Designing a minibinder against a beta-hydroxyacyl-ACP dehydratase

Our target is a beta-hydroxyacyl-ACP dehydratase from a Planctomycetaceae bacterium, a member of an enzyme family involved in fatty acid synthesis. The site spans a helix, the strands beside it and loops toward the amino terminus.

Here is the target sequence: MRWYWIDRYTEFVRGTRATAVKCVSLAEEHLHDHFMHYPIMPHSLVVEGVAQTGGLLINEYSECREKVVLAKLTKAVFYCEPRPGDVLTYRVQVQYLNASGASITATSHIGEKLHAEFDMMFAYLRDNEFGDKELFTMEDYKHLFFNFHVYDIGTEADGVTPISIPDCFKDPQAS

And here is the starting binder, 64 residues long: MPRYRQISAHYAQDDDGEYYLVVGMRNEDDPGDIYFEADYVPPEEVPKDAPVYKLSFTIRAMRR

Computed backbone of the complex, before any changes:
Amino acid sequence: MRWYWIDRYTEFVRGTRATAVKCVSLAEEHLHDHFMHYPIMPHSLVVEGVAQTGGLLINEYSECREKVVLAKLTKAVFYCEPRPGDVLTYRVQVQYLNASGASITATSHIGEKLHAEFDMMFAYLRDNEFGDKELFTMEDYKHLFFNFHVYDIGTEADGVTPISIPDCFKDPQAS
Amino acid sequence: MPRYRQISAHYAQDDDGEYYLVVGMRNEDDPGDIYFEADYVPPEEVPKDAPVYKLSFTIRAMRR
């Protein structure tokens, strides 16, 4: 089961801001299996895509030591509807980040057109919500961040220094 | 007083494997203003052929 609601990052500034894209394709399963007469990108999946954009930025900052969830969606305003063939560009900006979580502001655009605006508050989960006591696998996060191009295009917090790959994501045998 | 109208519904699953019905509600007087509710659904009540979207971040913010 796939749970990716973004296609890749196009900007990733460690712990600071990020940009990701989501292509709306007529061939996508979630546009066709529920919608008999018109393929529509559900608003909740836009929210999840924006939350993945920001939440994975926050996850990466803590080296994925803590599970991140959206605790509050304090603003969600939509100005237009995405259509097949559109590319949604999600831009997130960290406003506050500490040991308990983070707040971000975010937008979605279609080209130059403002599609939606969001305010989101993320929290770190400290309890045993993993379902089985096993630690989250670093291999799963490694594949996710590499597939999203984080370490190809990212920068350190200064916005200019190429992002370094955390030791926890390096192949032990390749190092 | 704002009147909200349901504009969407779909099944979702969180990272713990629990199922929800996620409902989108639009403000009739301000069409850009949308909020979401996620209500728990017992696994046996989820239709076998219904698409289920995995939502890793947002379910906790949608529960009421």

At the outset, the binder's Phe57 and Thr58 sit in a loop between the target's helix, around Glu48, and the strand carrying Leu70. The binder's third strand lays Ile34 and Phe36 against target His43 and Phe78, while its fourth runs past target Trp3 and Trp5. Every structure here is computed, and every effect on binding comes from a calculated score rather than a measurement. Each round edits the best design so far, the current lead.

We begin with I34Q, L55S and R60A, which together are predicted to impair binding severely. In the lead, these positions rest on target His43 and Phe78, on Glu48, and on Val69, respectively. The variant cannot be placed reliably, so its contacts are unknown, but lost nonpolar packing is a plausible cause.

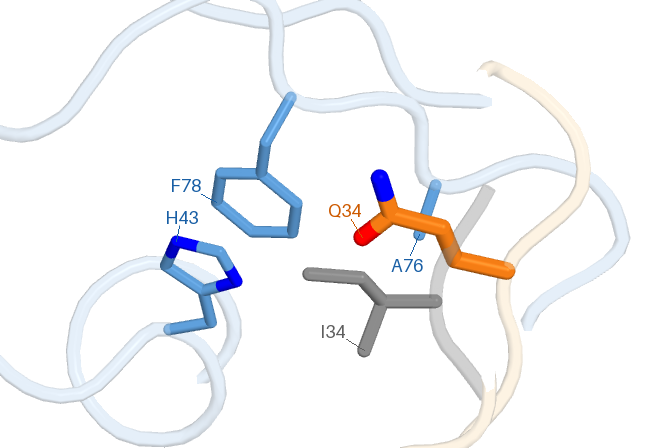
I34Q beside target His43, Ala76 and Phe78, with the old side chain gray, the new one orange and target residues blue. The close-ups each come from a single predicted structure, whose polar contacts are dashed; the discussion ignores those that don't recur across predictions.

Round two pairs P51V with F57E and is far inferior by the score. Binder Pro51 originally touches target Asp33 and His34, while Phe57 nestles among target Ala51, Gln52, Gly55, Leu56 and Val68. No dependable pose emerges. Burying a charged glutamate in that largely nonpolar pocket would probably be costly.

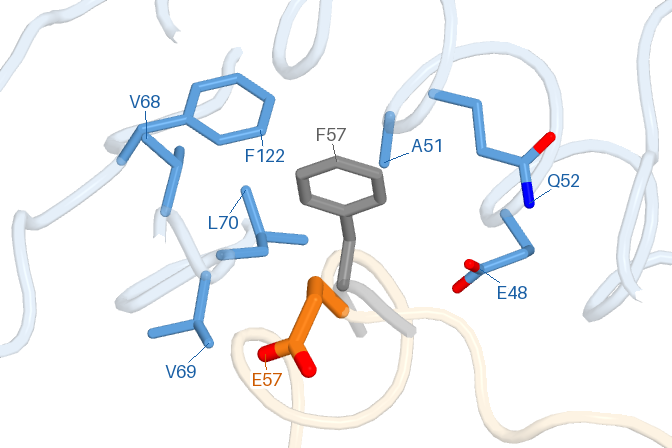
F57E, laid onto the earlier pose, with target Glu48, Ala51, Gln52 and Val68.

Next, F36M and F57Q are expected to hurt badly. The lead's Phe36 lies against target His43, Ser44, Val47, Leu73 and Phe78, so aromatic rings disappear from two separate patches, and the binder's placement becomes uncertain. Glutamine is neutral, which suggests that charge is not the only hazard.

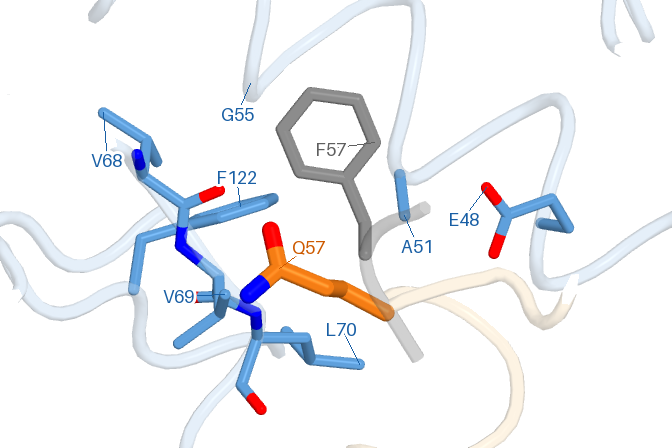
F57Q, superimposed on the earlier pose, near target Ala51, Gly55, Val68 and Leu70.

In round four, I34P, P51A and L55S are predicted to destabilize the complex greatly. All three alter side chains that touch the target, and no trustworthy arrangement replaces the old one. Proline lacks a backbone amide hydrogen and may distort the binder's third strand where it meets target Phe78.

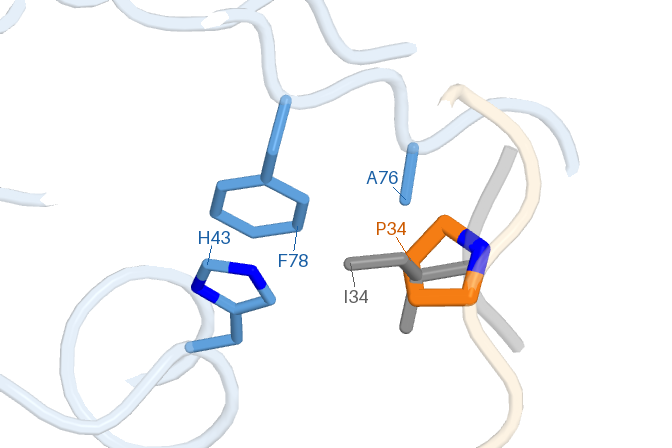
I34P with target His43, Ala76 and Phe78.

The combination of R26I, T58D and R60M is much inferior by the score. Binder Arg26 only grazes target His43, and Arg60 leans on target Val69, but Thr58 hydrogen-bonds to target Glu48 and fits against Val47 and Leu70. The new contacts are unresolved, though an aspartate so near Glu48 could well be repelled.

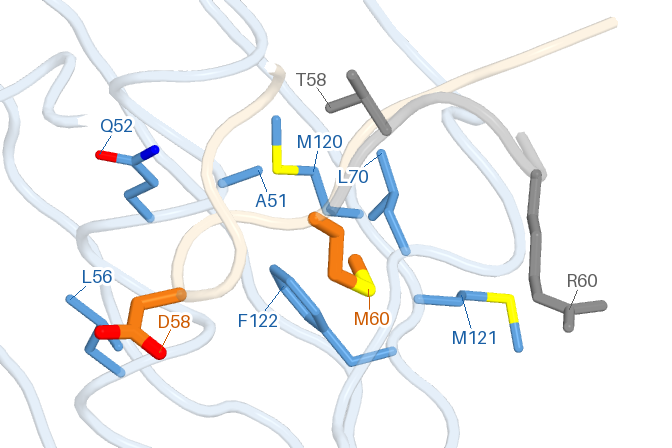
T58D and R60M, overlaid on the earlier pose, with target Ala51, Gln52, Leu70 and Phe122.

Round six brings L55R and R60K, and is expected to hurt substantially. Since binder Leu55 lies against target Glu48, you might imagine arginine forming a salt bridge there, yet the variant finds no convincing pose. Perhaps leucine's shape matters more than an opposite charge, although the lysine could also be responsible.

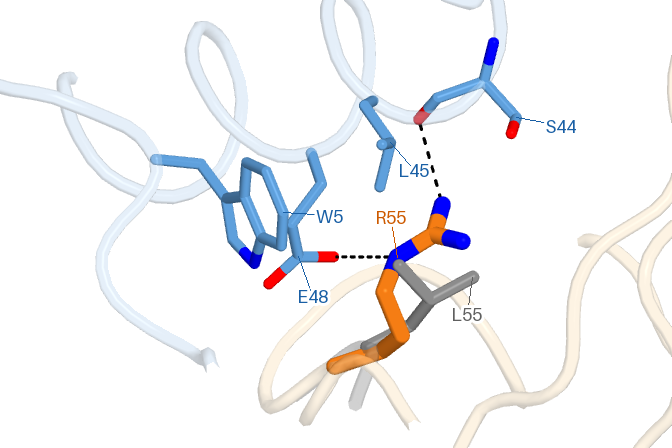
L55R among target Trp5, Ser44, Leu45 and Glu48.

With F36R and S56D, the edits are predicted to impair binding sharply. Arginine puts a charge where the ring met target Val47 and Leu73. Aspartate adds an acid where the binder's backbone hydrogen-bonds to target Glu48. Either mismatch might explain why the model cannot settle on a placement.

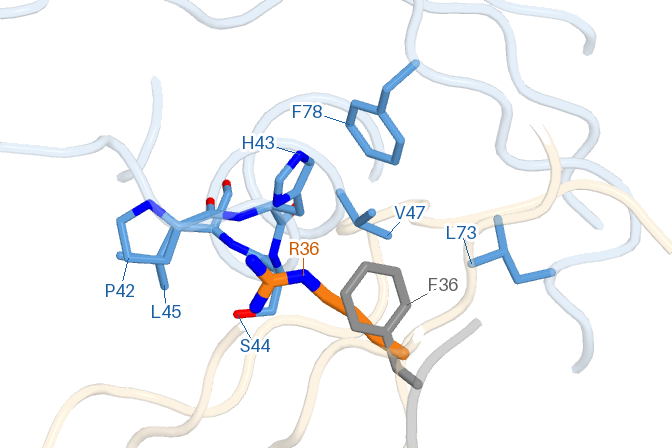
F36R, laid onto the earlier pose, with target His43, Val47, Leu73 and Phe78.

Round eight combines I34P and F57E, a pair predicted to destabilize the complex severely. The lead's packing at target Phe78 and around target Ala51 gives way to no reliable pose. A disturbed strand and a buried charge are both possible, and we cannot separate them.

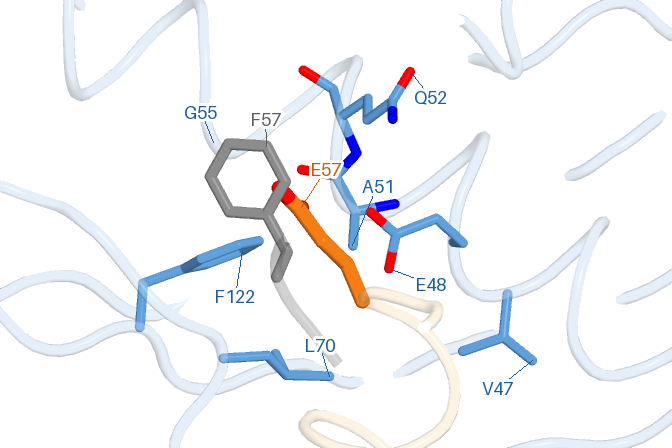
F57E, placed on the earlier pose, beside target Val47, Ala51, Gly55 and Leu70.

Then come H10F, K54L and F57E, far inferior by the score. Besides removing the Phe57 ring, they replace binder His10, which hydrogen-bonds to target Ser44, and binder Lys54, which lies along target Met1 and Trp3. The resulting geometry is uncertain, but a phenylalanine side chain could not supply histidine's hydrogen bond.

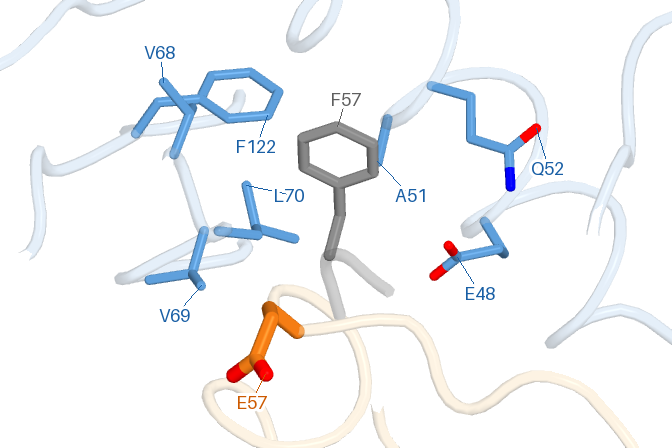
F57E, overlaid on the earlier pose, near target Gln52, Val68, Val69 and Phe122.

In round ten, D15E and R60P are predicted to improve binding. Binder Asp15 forms a salt bridge with target Lys67, whereas the longer Glu15 hydrogen-bonds to the backbone of target Met1 and touches Phe136. Binder Pro60 keeps the contact with target Val69 and may stiffen its loop in a useful shape. Either edit could account for the gain, and both pass into the current lead.

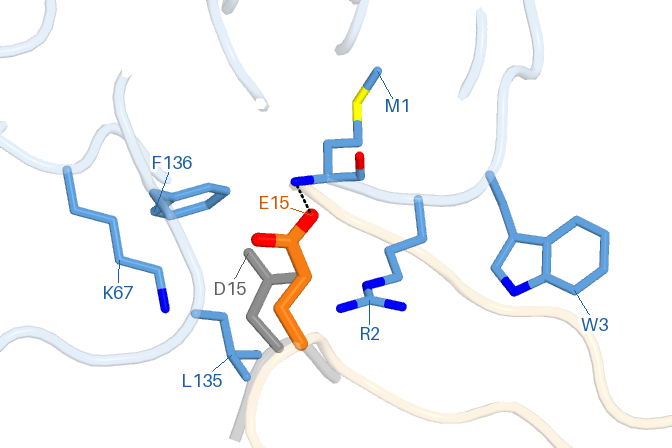
D15E with target Met1, Arg2, Trp3, Lys67 and Phe136.

From there, E15Q, L55A and F57L are expected to hurt greatly. Binder Gln15 loses the bond to target Met1 and touches Leu135, while Ala55 still meets target Glu48. Binder Leu57 keeps its backbone hydrogen bonds and its packing against target Ala51 and Gln52, but misses Gly55, Leu56, Val68, Val69 and Phe122, which the ring reaches in this lead. The pocket looks underfilled, and a new contact from binder Met62 to target Val47 does not compensate.

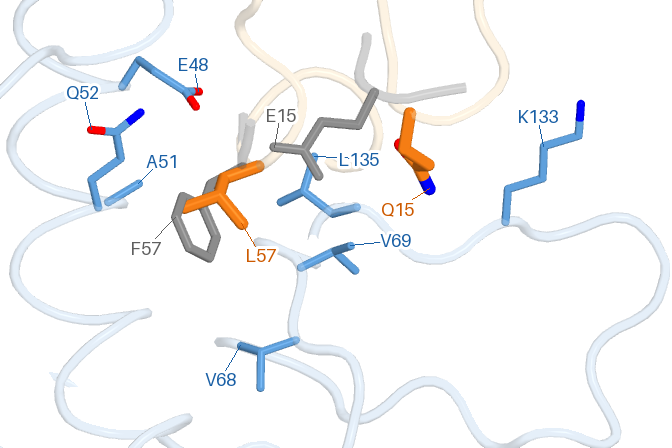
F57L and E15Q with target Ala51, Gln52, Val68 and Leu135.

Round twelve introduces S8E, R26T and Y53Q, and is predicted to stabilize the complex. On the binder's first strand, Ser8 has no lasting partner, but Glu8 packs against target His34, Pro42 and His43 and hydrogen-bonds to His43 and Ser44, including their backbone. Those two residues begin a helix, where exposed amides generally welcome a carboxylate.

Meanwhile, binder Thr26 gives up the salt bridge to target Glu81 that arginine makes in the lead. Binder Gln53 loses tyrosine's contacts with target Trp5 and His32, keeps Leu45 and gains a hydrogen bond to Asp33. Glu8 is an attractive explanation, but it is not tested alone. All three edits join the current lead.

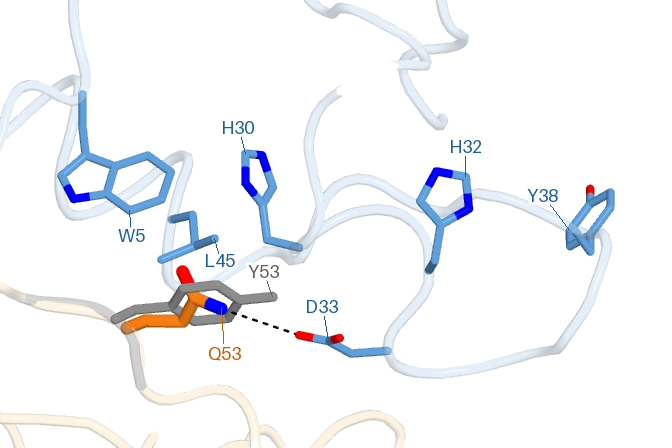
Y53Q among target Trp5, His32, Asp33 and Leu45.

P51G with F57E is predicted to impair binding heavily. Glycine may loosen the binder loop that touches target Asp33, while glutamate again replaces the ring near target Ala51 and Val68. No credible bound arrangement remains.

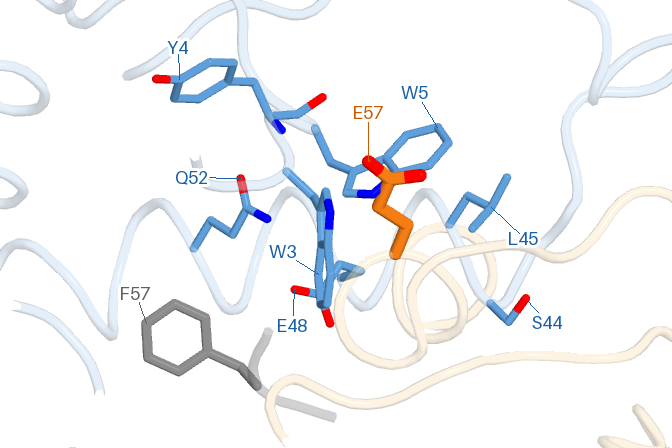
F57E, laid onto the earlier pose, with target Trp3, Trp5, Glu48 and Gln52.

Round fourteen, with Q53Y, L55S and F57E, is far inferior by the score. The returning tyrosine replaces the glutamine bonded to target Asp33, and the other edits remove hydrophobic side chains from along the target helix. Without a reliable pose or a separate test, we learn little about position 53 itself.

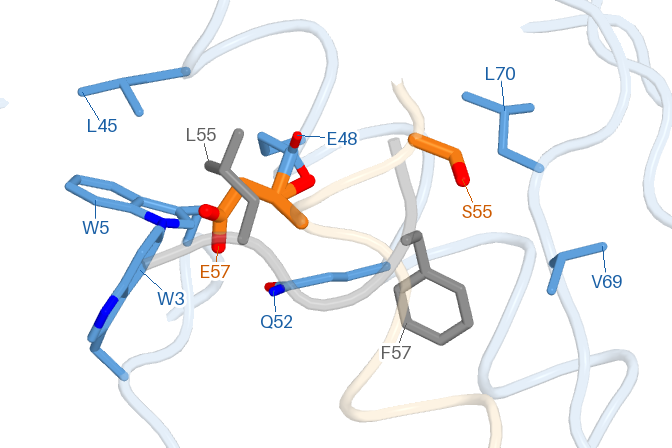
F57E and L55S near target Trp5, Leu45, Glu48 and Leu70.

Now take S56T, F57L and T58V, which are predicted to destabilize the complex strongly. The binder shifts, and all three positions lose their hydrogen bonds to target Glu48. Binder Thr56 has no steady partner, Leu57 retains only target Ala51 and the backbone bond to Leu70, and Val58 moves to target Lys67 and Val69. Valine resembles threonine but lacks its hydroxyl, which may help hold this loop in place.

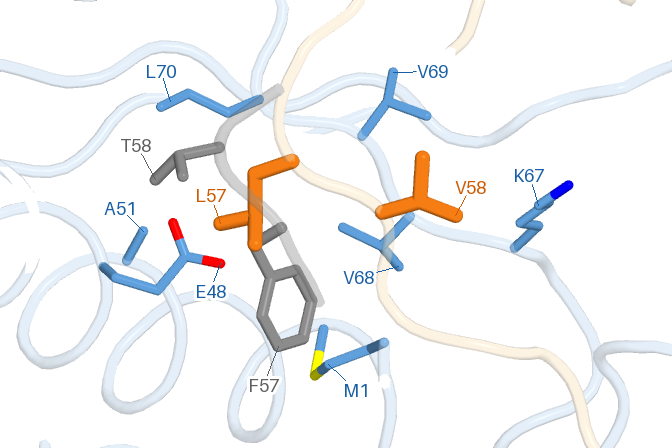
F57L and T58V with target Glu48, Ala51, Lys67, Val69 and Leu70.

In round sixteen, E8R and P60L are expected to hurt severely. Arginine cannot accept hydrogen bonds from target His43 and Ser44 as glutamate can, and leucine removes proline's restraint beside target Val69. The variant has no dependable placement, which fits the proposed role of binder Glu8 without proving it.

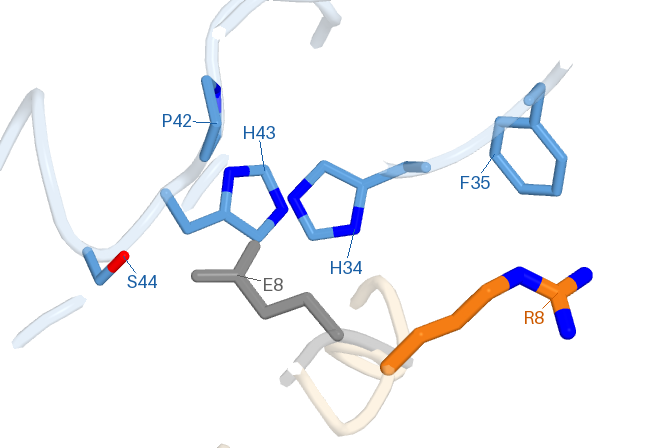
E8R beside target His34, Pro42, His43 and Ser44.

The pair K54R and L55P is much inferior by the score. Binder Lys54 rests on target Trp3 and bonds through its backbone to Trp5, whereas Arg54 merely brushes the target's amino terminus. Position 55 leaves target Glu48 for Phe136. Binder Gln53 and Ser56 find new contacts with Glu48, but Ser56 loses its backbone bond there, and binder Glu15 and Pro51 lose their packing. Proline plausibly disrupts the fourth strand.

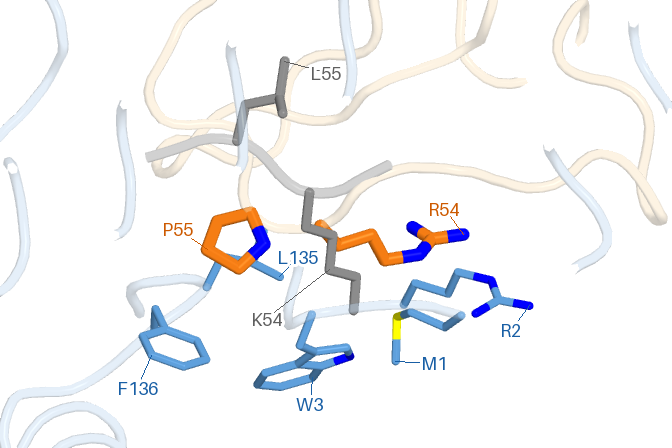
L55P and K54R, with the old binder laid onto the new pose, near target Met1, Arg2, Trp3 and Phe136.

Round eighteen makes E15A and L55H, and is predicted to impair binding greatly. In the current lead, Glu15 forms a salt bridge with target Arg2 and touches Trp3, and alanine does neither. Binder His55 still meets target Glu48. Although new contacts appear elsewhere, binder His10 loses its hydrogen bond to target Ser44, and binder Phe57 its backbone bond to target Leu70, suggesting a disturbance that spreads across the interface.

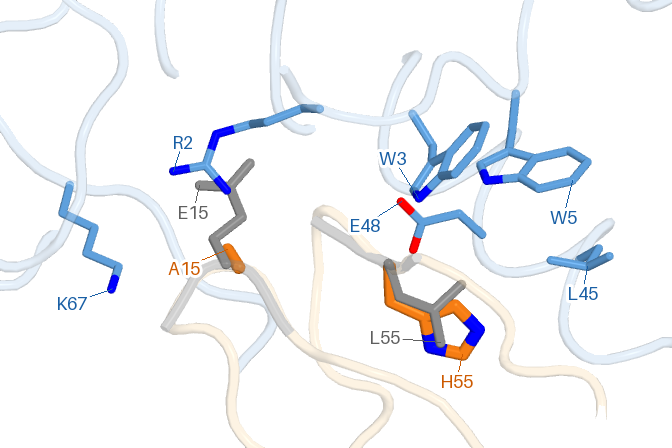
E15A and L55H with target Arg2, Trp3, Trp5 and Glu48.

The best design overall is therefore the one from round twelve, carrying S8E, D15E, R26T, Y53Q and R60P. It is far superior to the start by the score, and its interface is modelled with confidence.

Here is its sequence: MPRYRQIEAHYAQDEDGEYYLVVGMTNEDDPGDIYFEADYVPPEEVPKDAPVQKLSFTIPAMRR

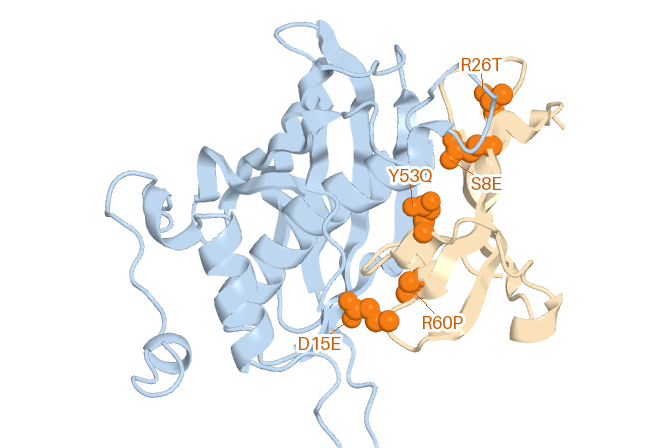
The whole final complex, with the target pale blue, the binder pale orange and side chains that differ from the start as orange spheres.

So what does this target want? The predictions favor phenylalanine at binder position 57, filling the pocket around target Ala51 and Val68, with a backbone that bonds to target Glu48 and Leu70. Beside it they favor leucine at 55, serine at 56 and the hydroxyl-bearing threonine at 58. Hydrophobic Ile34 and Phe36 on the binder cover the patch around target His43.

Around that core, the favored binder has glutamate at 8 for the start of the target helix, glutamate at 15 for the target's amino terminus, a hydrogen-bonding histidine at 10 and glutamine at 53, and proline at 60. The predictions argue against charged or smaller replacements for the two phenylalanines, acids next to target Glu48, a positive charge at 8, and proline within the contacting strands. Because the edits always come in groups, each of these single-position preferences remains an inference.